Biochemist: One arginine stands out on this target: it sits on a strand with a lysine on either side, so that edge carries a dense positive charge. The target is a GPP34 family phosphoprotein from Candidatus Lokiarchaeota archaeon, and the binder is a 65-residue miniprotein.
Target sequence: MNGGDIKILISKSYLLVVLNEQKGVCDSKGFESLGFAGALLMDLFLQGKINITEKSIEIINSSSTEDEFLDQILEIIGKSEKKRSLMKWIDELSKKYEYYYLYFDLMEQQGILKSEINQQLKRKLYFLQKPEIKSQLLEEIQNVVNNNKEPSTNIISLLVLLEESQLIKVYLPRDLRKRVRNRIKEILYSEQLDSLSREMIFRIKKEIVNVIGARNMFMTDRI
Starting binder sequence: MKKEVLRELVKIAKSAGLSEEEIKYIFSERSEEIKGFLEFSGGDAVSMAKYLFPFLPIDEIVKKR

Here is the predicted structure of the unmutated complex.
Amino acid sequence: MNGGDIKILISKSYLLVVLNEQKGVCDSKGFESLGFAGALLMDLFLQGKINITEKSIEIINSSSTEDEFLDQILEIIGKSEKKRSLMKWIDELSKKYEYYYLYFDLMEQQGILKSEINQQLKRKLYFLQKPEIKSQLLEEIQNVVNNNKEPSTNIISLLVLLEESQLIKVYLPRDLRKRVRNRIKEILYSEQLDSLSREMIFRIKKEIVNVIGARNMFMTDRI
Amino acid sequence: MKKEVLRELVKIAKSAGLSEEEIKYIFSERSEEIKGFLEFSGGDAVSMAKYLFPFLPIDEIVKKR
Repeated sequence: MNGGDIKILISKSYLLVVLNEQKGVCDSKGFESLGFAGALLMDLFLQGKINITEKSIEIINSSSTEDEFLDQILEIIGKSEKKRSLMKWIDELSKKYEYYYLYFDLMEQQGILKSEINQQLKRKLYFLQKPEIKSQLLEEIQNVVNNNKEPSTNIISLLVLLEESQLIKVYLPRDLRKRVRNRIKEILYSEQLDSLSREMIFRIKKEIVNVIGARNMFMTDRI
Repeated sequence: MKKEVLRELVKIAKSAGLSEEEIKYIFSERSEEIKGFLEFSGGDAVSMAKYLFPFLPIDEIVKKR
């Protein structure tokens, strides 16, 4: 695919996928916020700002990411007086639901989205202003999943987040759903993926699973 | 537990100045979204209020209570 590769942050790609284009909101049909928390940390890792170990996050470089929102996340991690586990960071970041509005507002400033206000429901709605960005992203995913194209690290990261957050059947086109899980396995175990990226992806994947497990146990204890 | 989270959400909305009629309308129209947050988010009423009512100063409202 000449010039068709998506060169945007994992977190922005993730939000483009989980944004309901007809309603202008993120639905709550799966663990959308966990995948978003994972995407933020993956972006910081791939930019060399943090190291993700089995148990924790460490700041490597506190310089600007050139993304105002990612810089805020990096600052929050760096100012934490309490050492938090990777699991705890994913859990706590996922509960900051106001982060969707902050990031959507930044994407509006960048001309990607356009917002409206629904006064009766007291909510802001976001709609695609540049639909080609999402269609190019979905085409790239289609090629990786169904046509065995070699993915960028950003694309495999995005796919893992959508799978672990139980969002494949919610947000991806039907013709991808049958093969996507097997394709993820192929990529994660292939020599095509470098070892540092593989380790990062598996560590975040593991902790998303752990948070889901903890939430399911908590939510069912009273039944 | 889900019932207690919903009760606290209603209290926060009332403290924010929403009438009972407005709350009933919003919760009815957004019921699937609220149900999904209760099922998947692991969040509490404050987190849900911040998502549902981004224009309201939820942190200040909760602090005063």
How does the binder meet that arginine?

Structural biologist: That is the target's Arg123, between Lys122 and Lys124. On the binder's second helix, Glu33 forms a salt bridge with Arg123 and Glu22 forms one with Lys122. Further along, binder Phe40 packs against the target loop at Lys29, Gly30 and Phe31, and binder Tyr51, on the third helix, lies against the target's Tyr97, Tyr100 and Tyr101. All of this is computed: a structure prediction model's interface score, not a laboratory assay, decides how each variant is labelled, so real binding is unknown.

Biochemist: Take the first variant: phenylalanine 40 to glycine, serine 41 to tyrosine and serine 47 to aspartate. What happens?

Structural biologist: In the template, Phe40 covers the target's Lys29 to Phe31, while Ser41 and Ser47 both touch its Tyr97. The variant shows a large predicted loss, and the template stays. The model no longer places the binder with confidence. Losing the large ring at 40 probably contributes, but three mutations came together, so none can be blamed alone.

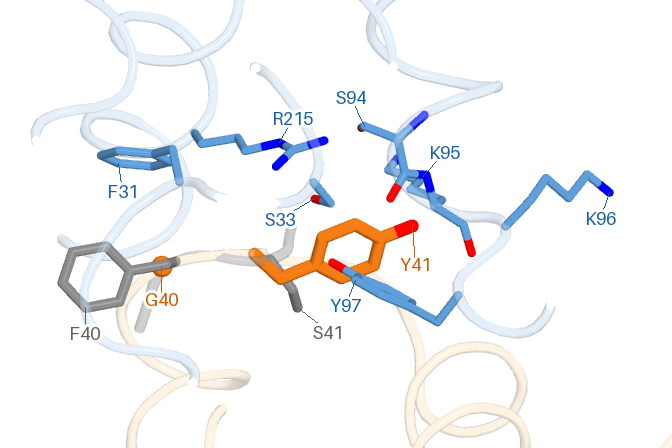
Glycine 40 and tyrosine 41 (orange) over the old side chains (gray), laid onto the earlier pose, with target residues including Phe31, Tyr97 and Arg215 in blue. Dashes in these pictures mark polar contacts in a single prediction; the text counts only contacts that most of the models share.

Biochemist: Next, tyrosine 25 to valine, phenylalanine 40 to valine and glycine 42 to phenylalanine.

Structural biologist: Tyr25 rests on the target's Gln120 and Leu121, Phe40 on the Lys29 to Phe31 loop, and Gly42 only grazes Lys95 and Arg215. By the model this variant is far less likely to bind, and it is dropped. Its placement is uncertain. Two aromatic side chains shrink to valine, which may cost contact area, though the bulk added at 42 could matter as well.

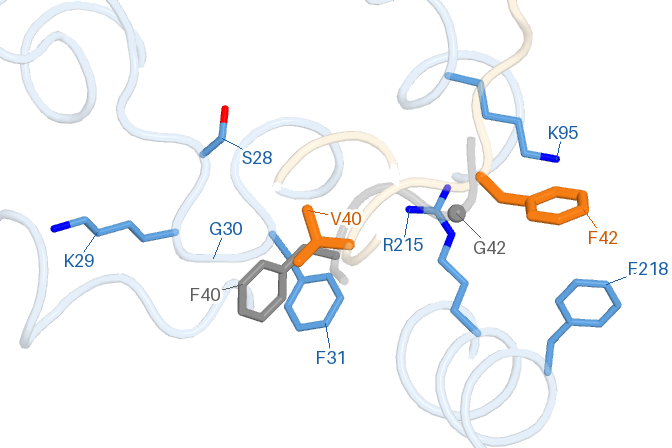
Valine 40 and phenylalanine 42, with target residues including Lys29, Phe31, Lys95 and Arg215.

Biochemist: And phenylalanine 40 to tyrosine, by itself?

Structural biologist: The old ring packs on the target's Lys29, Gly30 and Phe31, and the residue's backbone hydrogen-bonds to Arg215. The prediction is essentially unchanged, so the template keeps Phe40. Tyr40 repeats the same contacts, presumably because the two side chains are both large and aromatic.

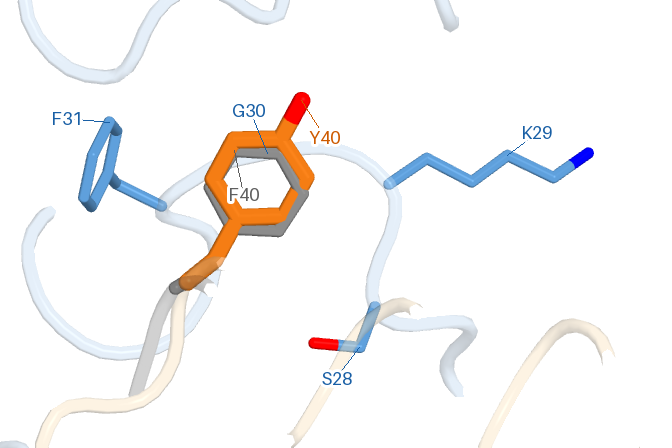
Tyrosine 40 in place of phenylalanine, with target residues Ser28, Lys29, Gly30 and Phe31.

Biochemist: Now methionine 1 to leucine with leucine 52 to arginine.

Structural biologist: Met1 packs on the target's Phe218 and Arg222, and Leu52 makes slight contact with Lys122. There is a large predicted loss, and neither mutation is kept. The binder has no dependable placement here. Arginine 52 brings positive charge towards an already positive strand, a likely problem, but the change at Met1 isn't separated from it.

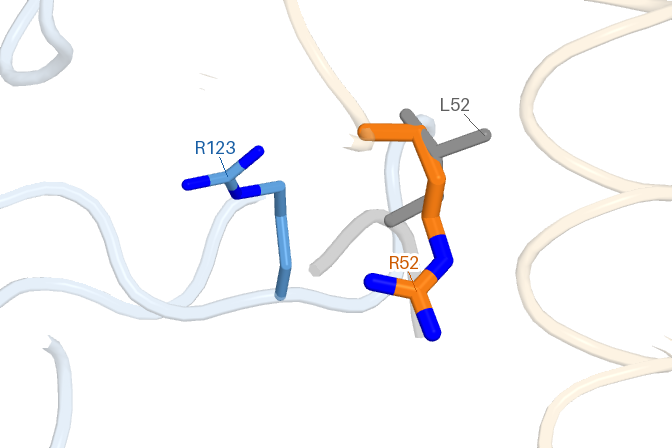
Arginine 52 in place of leucine, with target residue Arg123.

Biochemist: Consider glycine 42 to tryptophan and proline 54 to methionine.

Structural biologist: Gly42 hardly meets the target, while Pro54 packs on its Tyr101. The variant is less likely to bind, by the model, and the template stands. Yet the contacts grow: Trp42 reaches the target's Arg215 and Phe218, and Met54 touches Tyr101, Arg123 and Lys124. Those contacts don't explain the loss.

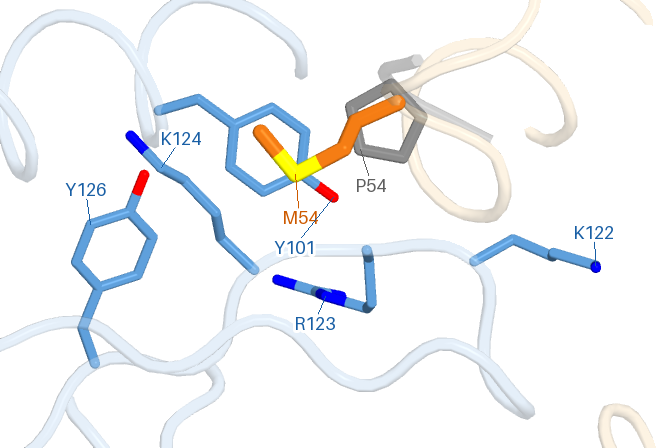
Methionine 54 in place of proline, with target residues including Tyr101, Arg123 and Lys124.

Biochemist: What about glutamate 22 to methionine, a single mutation?

Structural biologist: Glu22 holds the salt bridge to the target's Lys122. Removing it brings a large predicted loss, so Glu22 remains. The model has no trustworthy arrangement for the variant. Methionine is uncharged and can't pair with the lysine, which is the probable reason.

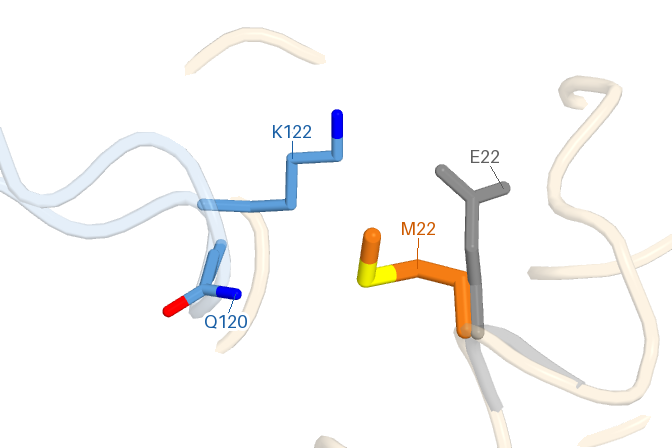
Methionine 22 over the old glutamate, laid onto the earlier pose, with target residues Gln120 and Lys122.

Biochemist: Then isoleucine 26 to threonine, phenylalanine 40 to glycine and serine 41 to valine.

Structural biologist: Ile26 packs on the target's Leu121 and Lys122, Phe40 on the Lys29 to Phe31 loop, and Ser41 on Tyr97. This variant is much less likely to bind, by the model, and the template is untouched. Its pose is unreliable. Less greasy surface at 26 and no side chain at 40 may both hurt, but the trio can't be untangled.

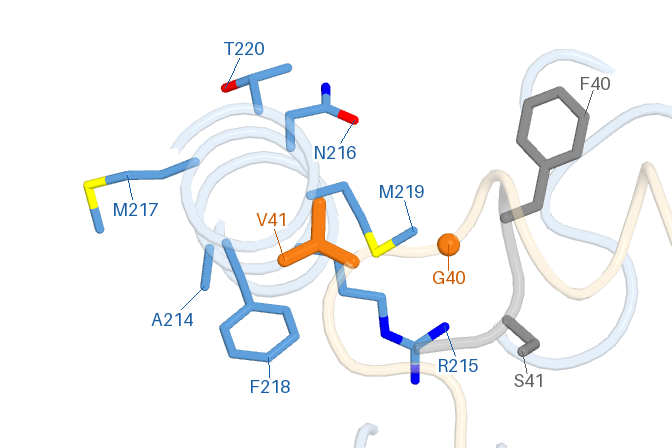
Glycine 40 and valine 41, laid onto the earlier pose, with target residues from Ala214 to Thr220.

Biochemist: Let me ask about leucine 56 to phenylalanine.

Structural biologist: Leu56, in the loop after the third helix, has no steady contact with the target. The mutation gives a predicted gain, and Phe56 joins the template. The new ring packs on the target's Lys122, and Pro54 now also touches Arg123, while Met1 lets go of Phe218. The larger aromatic side chain probably reaches a lysine that leucine doesn't.

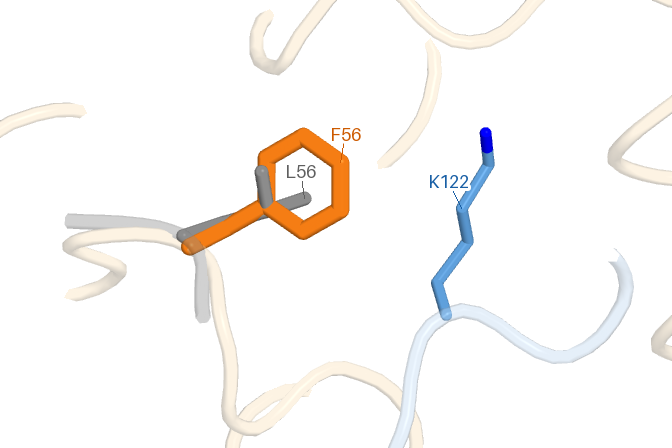
Phenylalanine 56 in place of leucine, with target residue Lys122.

Biochemist: On that template, phenylalanine 40 to tyrosine returns, with serine 47 to alanine and methionine 48 to tyrosine.

Structural biologist: Phe40 still covers the target's Lys29 to Phe31, Ser47 hydrogen-bonds through its side chain to the backbone of Lys95, and Met48 has no steady contact. The result is a predicted gain, and all three mutations are carried forward. Tyr40 now touches Ser28 too, Ala47 packs on Lys95 and Tyr97, and Tyr48 adds its ring to Tyr97. In exchange, the salt bridge from Lys50 to the target's Glu98 is lost. New aromatic contact from Tyr48 may help, but the gain belongs to the group.

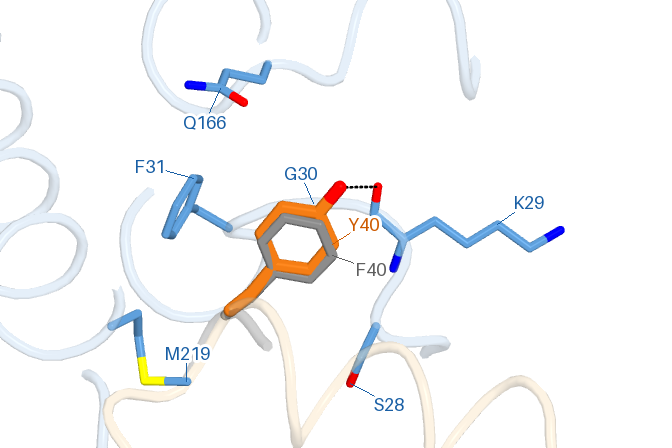
Tyrosine 40 in place of phenylalanine, with target residues including Ser28, Lys29, Phe31 and Met219.

Biochemist: Glutamate 33 to alanine?

Structural biologist: Glu33 is the salt-bridge partner of the target's Arg123. Without it there is a large predicted loss, and the template keeps the glutamate. The model can't settle the complex. Alanine offers no charge to the arginine, the likeliest explanation.

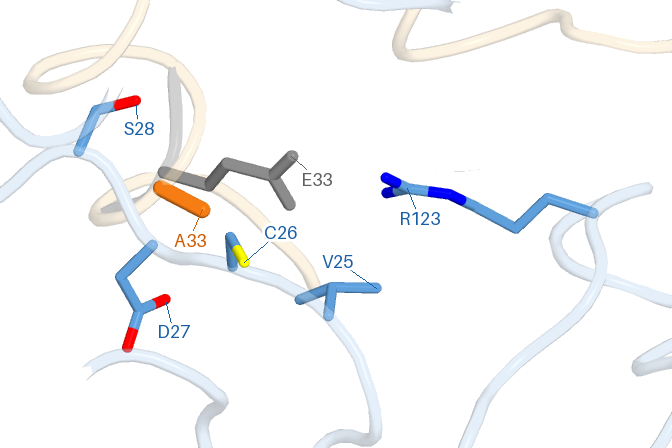
Alanine 33 over the old glutamate, laid onto the earlier pose, with target residues including Val25, Cys26 and Arg123.

Biochemist: Tyrosine 25 to proline, alongside leucine 38 to methionine?

Structural biologist: Tyr25 packs on the target's Gln120, and Leu38 only brushes Met219. By the model the pair is far less likely to bind, and it is set aside. No firm placement emerges. Proline fits poorly within a helix and also removes the aromatic ring, so it is the stronger suspect, though not an isolated one.

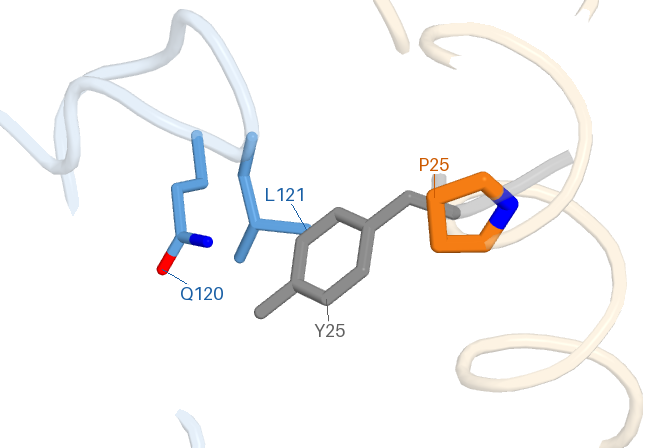
Proline 25 over the old tyrosine, laid onto the earlier pose, with target residues Gln120 and Leu121.

Biochemist: How about arginine 30 to valine and arginine 65 to leucine?

Structural biologist: Arg30 packs on the target's Val25 and Leu121 but sits near Arg123, like charge beside like. Arg65 has no steady contact. This is a predicted gain, and both mutations enter the template. Val30 touches the target only lightly, and Leu65 still doesn't engage it. Relief from the repulsion at Arg123 is a reasonable inference, with any share from Leu65 unknown.

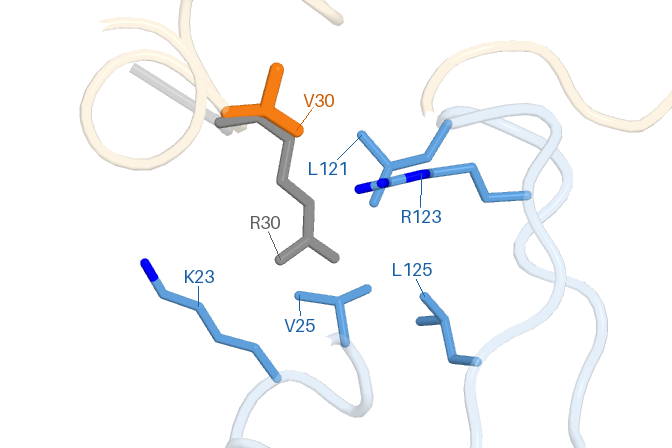
Valine 30 in place of arginine, with target residues including Val25, Leu121 and Arg123.

Biochemist: Now tyrosine 51 to phenylalanine, which removes a single hydroxyl.

Structural biologist: Tyr51 packs on the target's Tyr97, Tyr100, Tyr101 and Arg123, and its side chain hydrogen-bonds to the backbone of Cys26. The variant shows a predicted loss, so Tyr51 stays. Phe51 keeps the three tyrosines but loses the Cys26 hydrogen bond and the packing on Arg123. The missing polar group probably accounts for it.

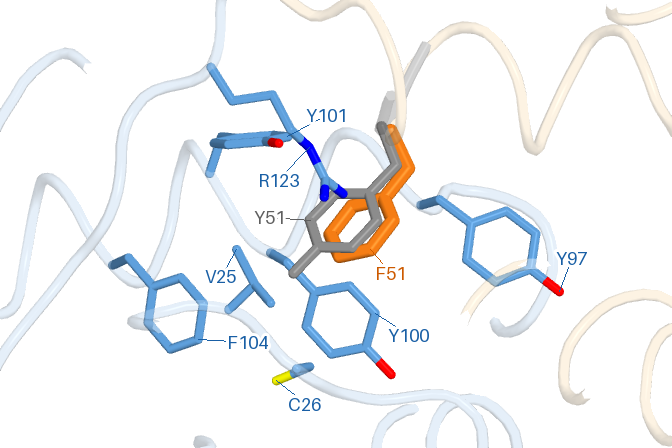
Phenylalanine 51 in place of tyrosine, with target residues including Cys26, Tyr97, Tyr101 and Arg123.

Biochemist: Glutamate 29 to lysine with aspartate 44 to alanine?

Structural biologist: Glu29 packs on the target's Leu121, and Asp44 makes faint contact with Lys95. There is a large predicted loss, and the template is unchanged. The pose can't be trusted. Together the mutations make the binder more positive against a lysine- and arginine-rich surface, which plausibly hurts, but their effects aren't separated.

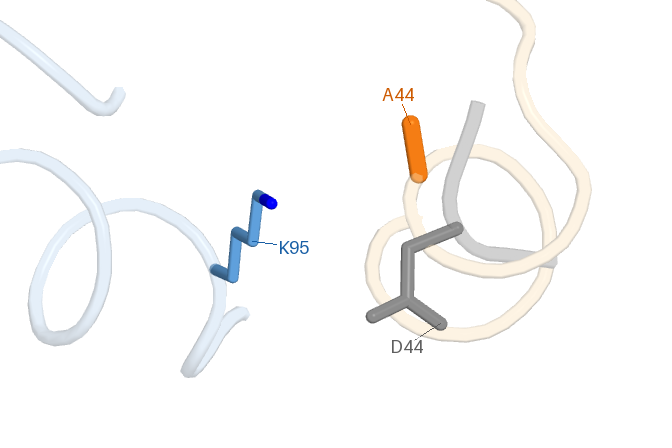
Alanine 44 over the old aspartate, laid onto the earlier pose, with target residue Lys95.

Biochemist: Next come glutamate 39 to asparagine, tyrosine 40 back to phenylalanine, and leucine 52 to phenylalanine.

Structural biologist: Glu39 has no steady contact. Tyr40 packs on the target's Lys29 to Phe31 and hydrogen-bonds through its side chain to the backbone of Lys29, and Leu52 lightly touches Leu121, Lys122 and Arg123. The variant is much less likely to bind, by the model, and is not kept. Phenylalanine served at 40 earlier, so that reversal alone is a doubtful culprit. The contacts don't settle the cause.

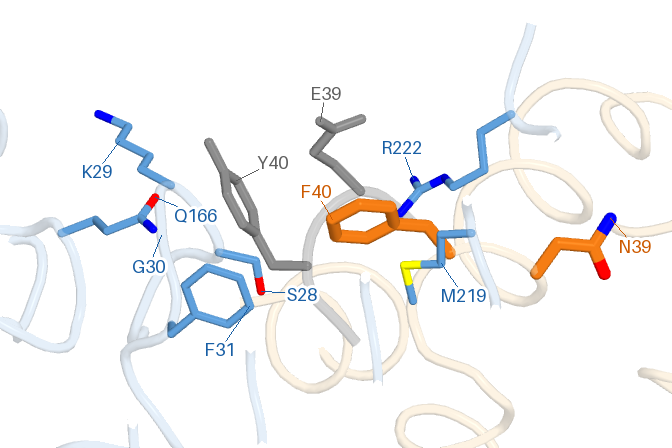
Phenylalanine 40 and asparagine 39, laid onto the earlier pose, with target residues including Lys29, Phe31 and Met219.

Biochemist: And glutamate 22 to glutamine, with proline 54 to tyrosine?

Structural biologist: Glu22 is still paired with the target's Lys122, and Pro54 packs on Tyr101 and Arg123. Another large predicted loss follows, and the template holds. The modelled placement is not dependable. Glutamine is close to glutamate in size but lacks its charge, so the lost salt bridge is a likely factor. Tyrosine 54 may add to the harm.

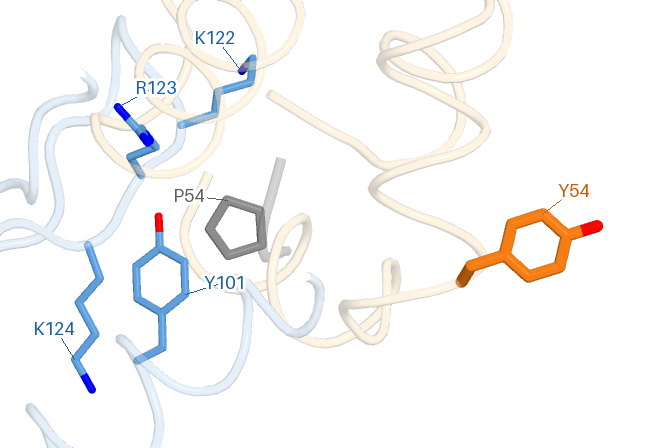
Tyrosine 54 over the old proline, laid onto the earlier pose, with target residues Tyr101, Lys122, Arg123 and Lys124.

Biochemist: Glutamate 33 to arginine, alone?

Structural biologist: That replaces the acid paired with the target's Arg123. The model gives a large predicted loss, and Glu33 is retained. It finds no convincing pose. Arginine would set positive against positive, the probable reason.

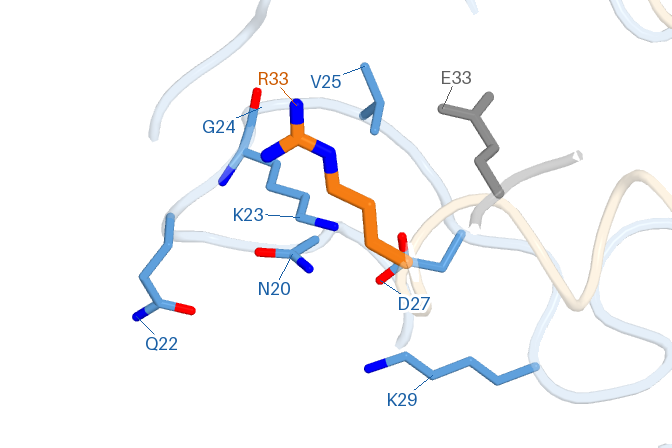
Arginine 33 over the old glutamate, laid onto the earlier pose, with target residues including Lys23, Val25 and Lys29.

Biochemist: Lysine 2 to glutamate and tyrosine 51 to aspartate?

Structural biologist: Lys2 has no steady contact, whereas Tyr51 holds the target's tyrosines, Arg123 and the Cys26 backbone. By the model the variant is far less likely to bind, and the template remains. The binder's position is left unresolved. Aspartate has no aromatic ring to lay on the tyrosines, a probable cause, though Lys2 changed too.

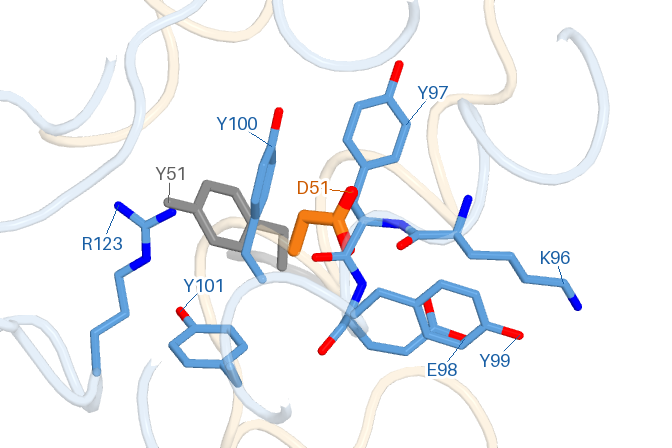
Aspartate 51 over the old tyrosine, laid onto the earlier pose, with target residues including Tyr97, Tyr100, Tyr101 and Arg123.

Biochemist: So which design stands as the overall best?

Structural biologist: The one carrying valine 30, tyrosine 40, alanine 47, tyrosine 48, phenylalanine 56 and leucine 65. By the model it is much more likely to bind than the starting design, with a confident predicted interface.
Final binder sequence: MKKEVLRELVKIAKSAGLSEEEIKYIFSEVSEEIKGFLEYSGGDAVAYAKYLFPFFPIDEIVKKL

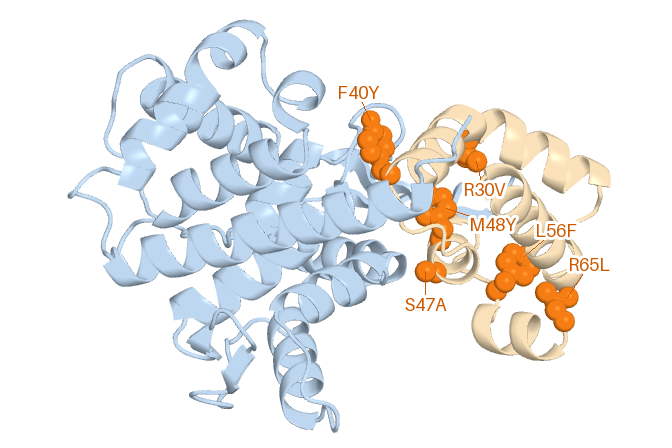
The whole final complex, target in pale blue and binder in pale orange, with side chains that differ from the start as orange spheres.

Biochemist: What does this target want from a binder?

Structural biologist: The predictions favor acids facing the basic strand: Glu22 for the target's Lys122 and Glu33 for its Arg123. Each fails when replaced singly by an uncharged residue, and Glu33 also fails as arginine. They favor tyrosine at 51, where both the ring and the hydroxyl seem useful, and a large aromatic at 40, where phenylalanine and tyrosine score alike in the one direct comparison. Glycine and valine at 40 appear only in losing groups. Phenylalanine at 56 earns its place alone, by covering Lys122.

Other lessons are softer. Valine 30, alanine 47 and tyrosine 48 arrive in groups that gain. Changes at Tyr25, Ile26, Glu29, Gly42, Leu52 and Pro54 occur only in groups that lose, so keeping those residues is the cautious choice. What the predictions advise against is losing the acids or placing positive charge near Arg123. Nor is added contact enough: tryptophan 42 and methionine 54 together touch more of the target and still score worse.